The target, an SMI1/KNR4 family protein: MNISNKAADSLRMVWLYPNSALNKKIDVSLYKELSEEIPDDILQITEIIPEKDLEKVHNAFSPYMDNSDITPFLVNYGNVVTCIGIGEHNDGFIYCYDADFGCFLLEQNIEFFLYKLVDV

The starting antibody Fv: VH: EVQLVESGGGLVQPGGSLKLSCAASGFTIEGLTMNWVRQAPGKGLEWVARIWIFLGRADTYYADSVKDRFTISRDDSKNTAYLQMNNLKTEDTAVYYCARLNFNKNSNEEYWGQGTLVTVSS VL: QTVVTQEPSLTVSPGGTVTLTCGSSTGAVTTKHRPNWVQQKPGQAPRGLIGSISVRLSGTPARFSGSLLGGKAALTLSGVQPEDEAEYYCLLAFSTIFVFGGGTKLTVL

Here is the predicted structure of the unmutated complex.
Amino acid sequence: MNISNKAADSLRMVWLYPNSALNKKIDVSLYKELSEEIPDDILQITEIIPEKDLEKVHNAFSPYMDNSDITPFLVNYGNVVTCIGIGEHNDGFIYCYDADFGCFLLEQNIEFFLYKLVDV
Amino acid sequence: EVQLVESGGGLVQPGGSLKLSCAASGFTIEGLTMNWVRQAPGKGLEWVARIWIFLGRADTYYADSVKDRFTISRDDSKNTAYLQMNNLKTEDTAVYYCARLNFNKNSNEEYWGQGTLVTVSS
Amino acid sequence: QTVVTQEPSLTVSPGGTVTLTCGSSTGAVTTKHRPNWVQQKPGQAPRGLIGSISVRLSGTPARFSGSLLGGKAALTLSGVQPEDEAEYYCLLAFSTIFVFGGGTKLTVL
């Protein structure tokens, strides 16, 4: 799996500083589409996907992801993962992916995403 | 061609057990949520359970009516979902369907099997 | 216990327009409940019609449309055909579980 430069730097930031994401939650109210379309209000980040598992995880998700160059890098409560864009058009973009309800763009970079996370 | 084919239904006494299978073809169930839905004779549809597998763990959810008695599972190598039904009661008598339900606004595909009949009777 | 309520039966003339509704005992039906609609004809397996409020599923005729209306999910059939005579179920998501409505028997006369 080829990871773009911005996505690679973003992933490295989270692996070096896991407390920037781990056990924090996505504030669903900040994201209109997300808050209107998924049933859960609590999207706590419970796990960071390690580098060694990224390709396996991407391959498991690829068959049913809608034409997107994205890969999961955080696990949330429920059927939800946080994904990062790895294509030219979406390099470093941050998404919420719900296995039942689809994909939702959150932020265009990791810094805005991490800044907006809420302590539990 | 996409197909879901249920099997394993039959006649069982109250307190007994059955395991249902849902074999998928024409698509891969890995990474999708799979559902069981049942319909008692002359009654409406009732959602029973769903499963999603990620990183070797299964996220499973059940209707209250079957919680602690039914277990949903799947075997990705066989492209098959399962419903283990224990401590069966007469009110569990129904046609059991497996389904790939579609709550995803970016997809227009939903799949249902033909169903398998479970009769719980003494 | 969450209850999802539909009209038990409705009648419409061929070519007419009918709207089926789907309400929740928990309050207004919103985008978070993500209403789905399923059709079932006698002796047949269910068939998905509408997903995610308003998305026509593969093979669903254009005369079917889904919406949110007055705190309920709504399925509207415009230009009803005799083959639309069936039972229609709505399906709502409540956090981690799904609940079907009781079904509406649509008669075309």

The site combines an acidic rim with a hydrophobic patch. VL meets the target's E36 to D40 stretch, CDR-H2 covers the patch formed by I49, V57, F61, V75 and V81, and both chains converge on D100 and F101. Antibody residues carry the prefix VH or VL and are numbered sequentially along each chain, while target residues have no prefix. All structures and binding effects described here are computed, and none has been measured. Each mutant is compared with the template, the best design up to that point.

The first mutant combines VH R50Y, VH W52Q, VH R57L and VL K32I. In the template, VH R50 forms a salt bridge with D100, VH W52 rests on N79, V81 and A99, VH R57 grazes the region around E47, and VL K32 lies against I38 and P39 with a backbone hydrogen bond to E36. The set is expected to reduce affinity greatly. No reliable pose emerges, but losing both a charge pair and an aromatic contact is a plausible cause.

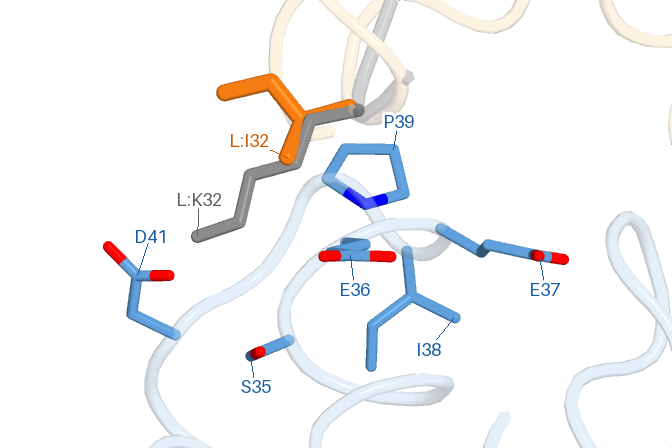
VL K32I, overlaid on the template's pose near E36, I38 and P39, with the old side chain gray, the new one orange and target residues blue. The close-ups each come from a single predicted structure, whose polar contacts are dashed; a bond that most other predictions lack is treated as absent in the text.

Next come VH L32W, VH W52Q, VL R34F and VL S95R. Besides the VH W52 packing, these involve VH L32 against Y64, a hydrogen bond from VL S95 to D40, and VL R34, which pairs with E37 and bonds to the backbones of E37 and F101. The mutant is predicted to be harmful. Its placement is uncertain, though phenylalanine could supply none of the arginine's polar bonds.

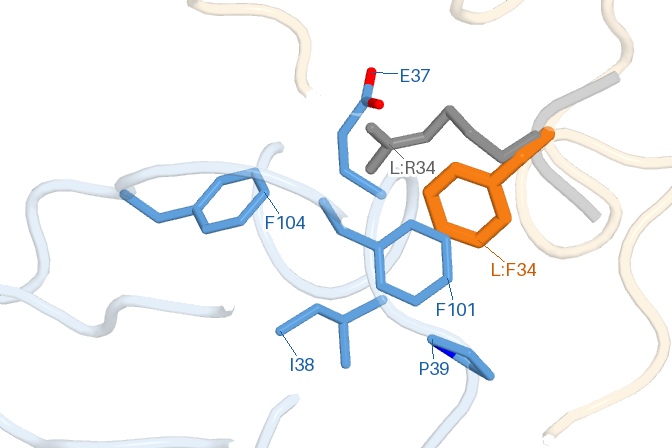
VL R34F beside E37, P39 and F101.

VH L32M, VH W52M and VL R34L revisit three of those positions, joined by VH F54V, whose original ring sits in the hydrophobic patch. Reduced affinity is expected. The new contacts cannot be assigned, but the smaller valine may leave the patch underfilled, and leucine cannot pair with E37.

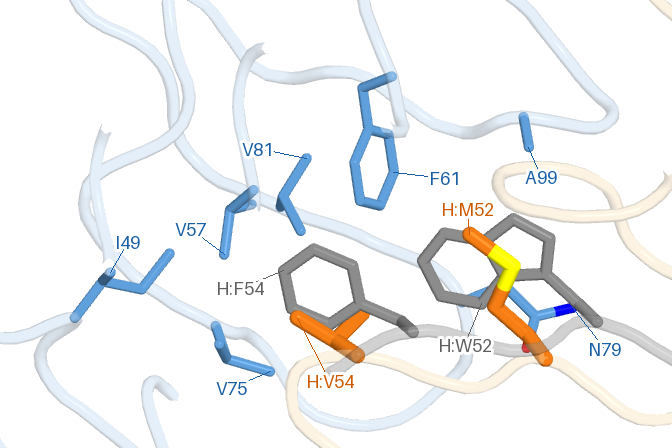
VH W52M and VH F54V among I49, F61, V75, N79 and V81.

Another mutant carries VH R50Y, VH L55V, VH N104Q and VL R34Y. The original arginines pair with D100 and E37, VH L55 touches I49 and V57, and VH N104 bonds backbone to backbone with D100. These changes are predicted to be very harmful. With no dependable model of the complex, one can only suspect the removal of two positive charges facing acidic residues.

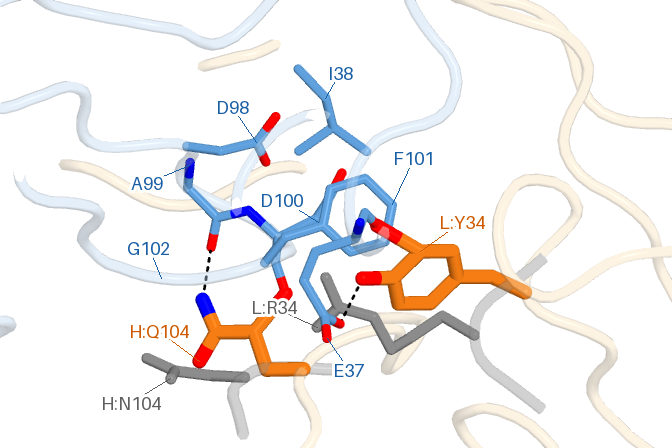
VH N104Q and VL R34Y with E37, D100 and F101.

VH L32I, VH D59T, VH F103N and VH K105V span all three VH loops. In the template, VH L32 meets Y64, VH D59 brushes G78 and N79, VH F103 lies on D100 and F101, and VH K105 pairs with E33 and E37. The combination is expected to reduce affinity. Its pose is unresolved, and the lost ring, the lost charge or both could be responsible.

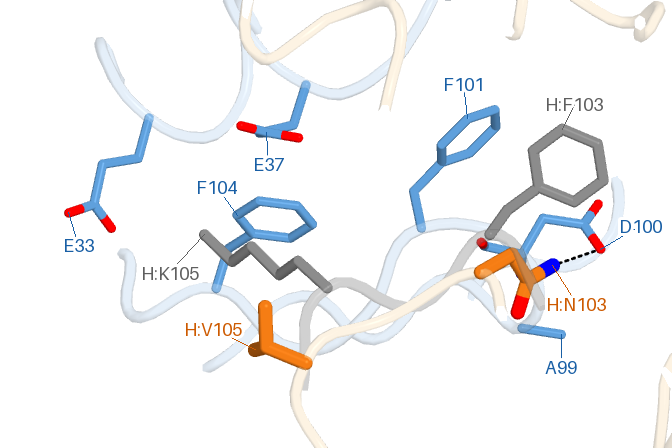
VH F103N and VH K105V near E33, E37, D100 and F101.

VH G31R and VL F98V replace a glycine with no stable contact and a phenylalanine that only skims D100 and F101. The pair is predicted to be harmless but no improvement, so the template stays. VH R31 bonds to the A60 backbone and leans on A60 and Y64, and VH Y61 reaches Y77 and G78, while VH K105 loses its bridge to E33. Gains and losses may cancel.

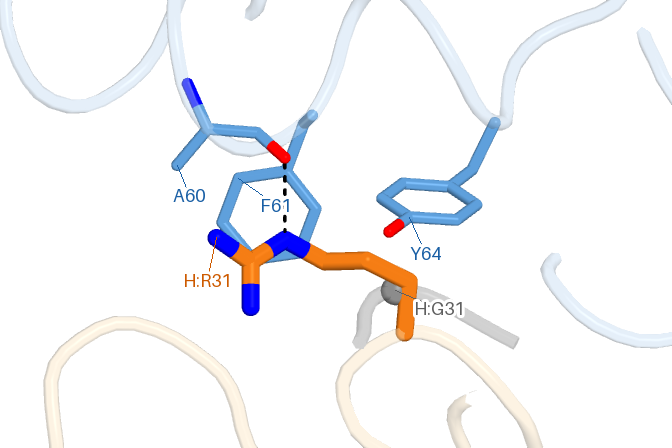
VH G31R beside A60, F61 and Y64.

The single change VH E30K reverses the charge of a residue that scarcely reaches A60. It is expected to enhance affinity, and this mutant becomes the template. The backbone of VH K30 bonds to Y64, while VH F54 adds a contact with P72 and VH R57 pairs with E47. A backbone bond does not require lysine, so the benefit may come from a better charge match with an acidic target.

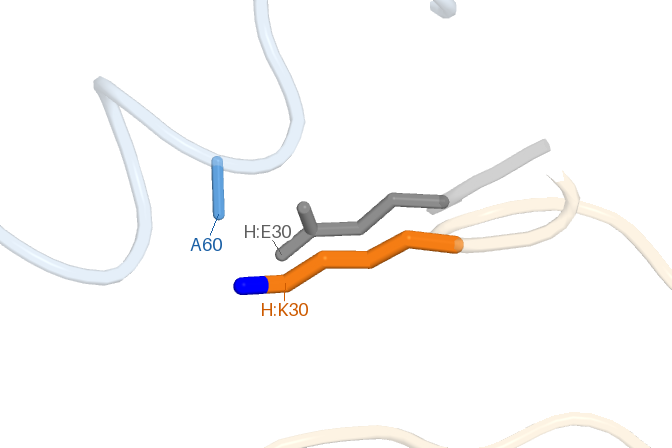
VH E30K next to A60.

On this template, VH K30S, VH N104K, VL T96G and VL F98Y are made together. Beforehand, VH K30 bonds to Y64, VH N104 contacts D100 and F101, VL T96 rests on Y77, and VL F98 remains marginal. The set is predicted to be very helpful, and all four changes are carried forward. VH K104 hydrogen bonds to Y97 and the A99 backbone while lying along D100 and F101, and VL Y98 bonds to D100. VH S30 keeps the backbone bond, and VL G96 makes little contact. The richer polar network around D100 is the likely reason, though no change is tested alone.

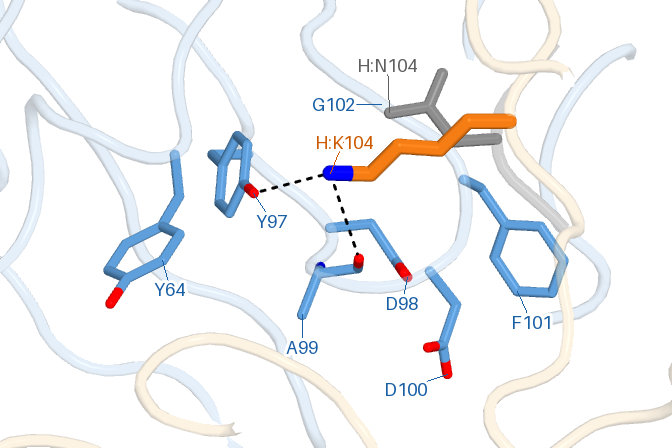
VH N104K among Y97, A99, D100 and F101.

The following mutant has VH S30W, VH T33Y, VH W52Q and VL R34Y. The outgoing residues respectively bond to Y64, bond to N79 and D100, cover N79 and A99, and hold E37 and F101. A large drop in affinity is expected. No trustworthy pose is available, but the tyrosines may crowd positions that had made closely fitted polar bonds.

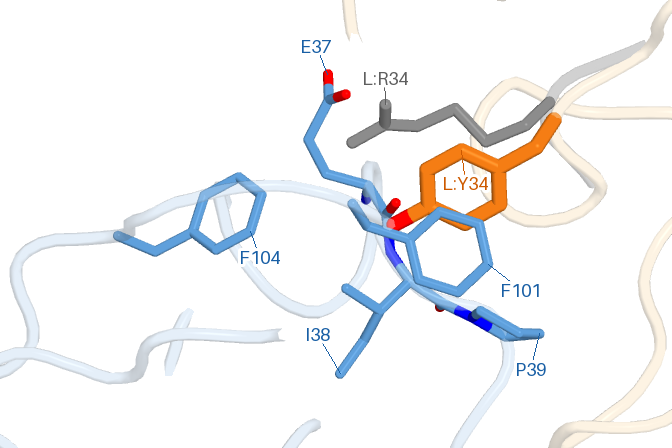
VL R34Y, overlaid on the template's pose near E37, I38 and F101.

VH F103A and VL S95N alter a ring that lies against F101 and a serine that bonds to D40. The pair is predicted to be very harmful. The complex cannot be modelled with confidence. Alanine probably gives up the aromatic packing, although the longer asparagine may also fit poorly at D40.

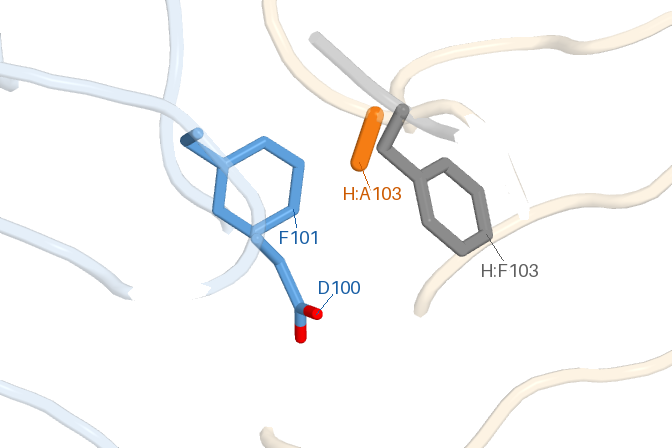
VH F103A facing D100 and F101.

VH S30M, VH F54E, VL S95R and VL Y98F replace residues that contact Y64, the hydrophobic patch, D40 and D100, respectively. Together they are expected to reduce affinity sharply. VH E54 makes no lasting contact, and VL F98 lacks the hydroxyl that bonded to D100. New contacts, from VH M30 to K56 and A60 and a salt bridge from VL R95 to D41, do not compensate. Offering a carboxylate to a nonpolar patch is probably a major cost.

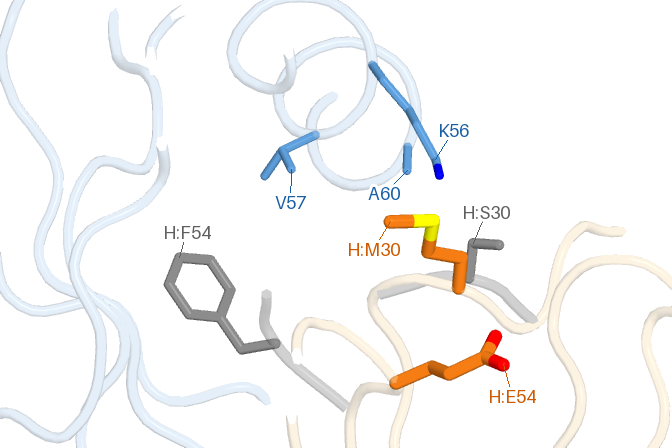
VH F54E and VH S30M near K56, V57 and A60, with the template overlaid on the new pose.

VH G31R returns, now with VH R57Q. Here the glycine just brushes Y64, and VH R57 pairs with E47. This mutant is predicted to be harmful. VH R31 again reaches the A60 backbone and Y64, but VH Q57 hardly meets E47. Since VH G31R was tolerated earlier, the lost charge is the likelier cause, though the background differs.

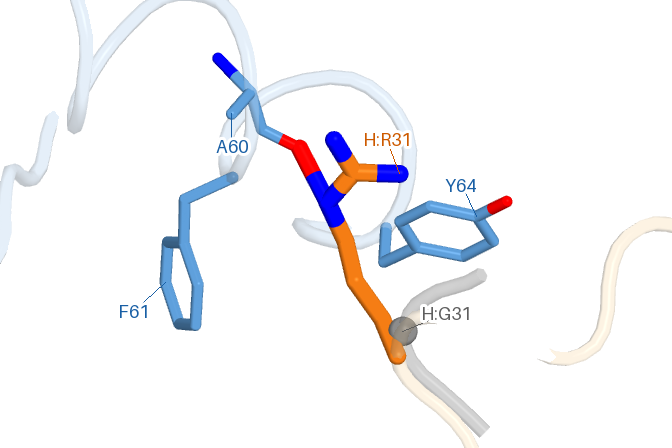
VH G31R with A60, F61 and Y64.

VH S30K and VH D59T change a serine whose backbone bonds to Y64 and an aspartate resting on G78. Enhanced affinity is expected, and both changes enter the template. VH K30 only grazes Y64, VH T59 still rests on G78, and VL R34 gains packing against E37. These contacts explain little, but the shift toward positive charge may again suit the acidic target.

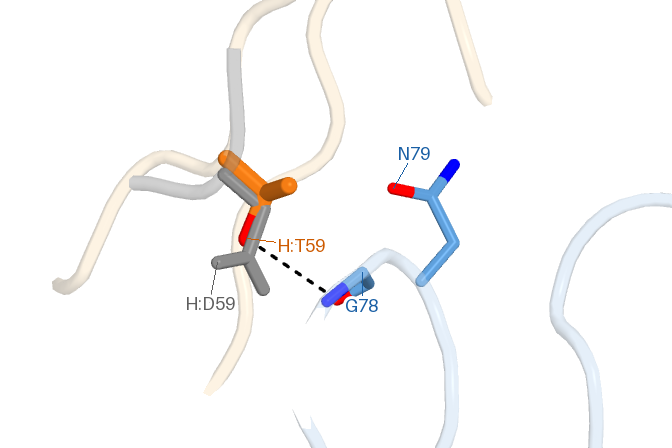
VH D59T beside G78 and N79.

VH T33N and VH F54Y modify the threonine bonded to N79 and D100 and the ring seated in the hydrophobic patch. They are predicted to be harmful. VH N33 keeps D100 but loses N79, and VH Y54 retains F61 and V75 while losing I49, V57, P72 and V81. The added hydroxyl may be hard to bury, though either change could contribute.

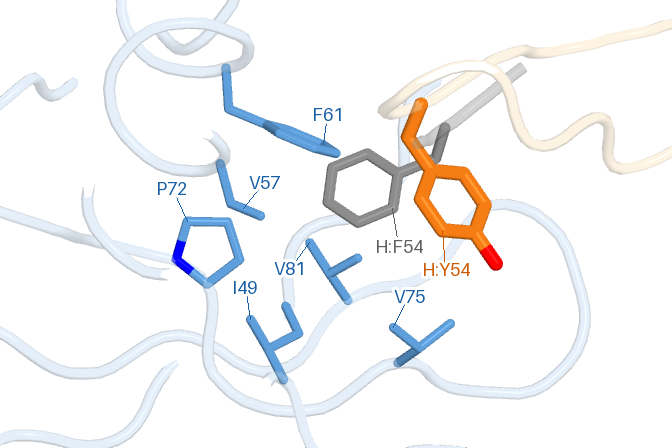
VH F54Y among I49, V57, F61, P72, V75 and V81.

The best design overall carries VH E30K, VH D59T, VH N104K, VL T96G and VL F98Y. Its interface is modelled with confidence, and it is expected to have much higher affinity than the starting antibody.

Its sequence: VH: EVQLVESGGGLVQPGGSLKLSCAASGFTIKGLTMNWVRQAPGKGLEWVARIWIFLGRATTYYADSVKDRFTISRDDSKNTAYLQMNNLKTEDTAVYYCARLNFKKNSNEEYWGQGTLVTVSS VL: QTVVTQEPSLTVSPGGTVTLTCGSSTGAVTTKHRPNWVQQKPGQAPRGLIGSISVRLSGTPARFSGSLLGGKAALTLSGVQPEDEAEYYCLLAFSGIYVFGGGTKLTVL

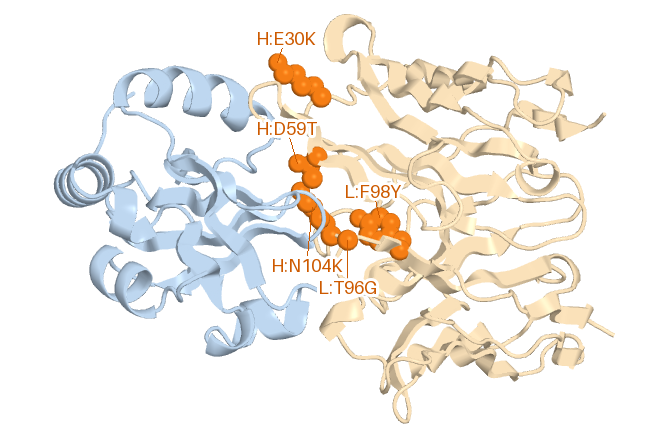
The whole final complex, with the target pale blue, the antibody pale orange and side chains that differ from the start as orange spheres.

The predictions favor a binder that surrounds D100 with polar partners: arginine at VH 50, threonine at VH 33 and tyrosine at VL 98, with lysine at VH 104 reaching nearby Y97 and A99. They favor phenylalanine at VH 54 and leucine at VH 55 on the hydrophobic patch, tryptophan at VH 52 beside it, and phenylalanine at VH 103 against F101. Along the acidic rim, the preferred design has VL R34 and VH K105 at E37, VL K32 at D41 and a small hydrogen bonding residue, VL S95, at D40.

Most of these preferences are inferred from combined changes. With that limit, the predictions argue against acidic residues at VH 30 and VH 59, smaller or more polar replacements for the aromatics at VH 52, VH 54 and VH 103, and removal of the arginines that face the target's carboxylates.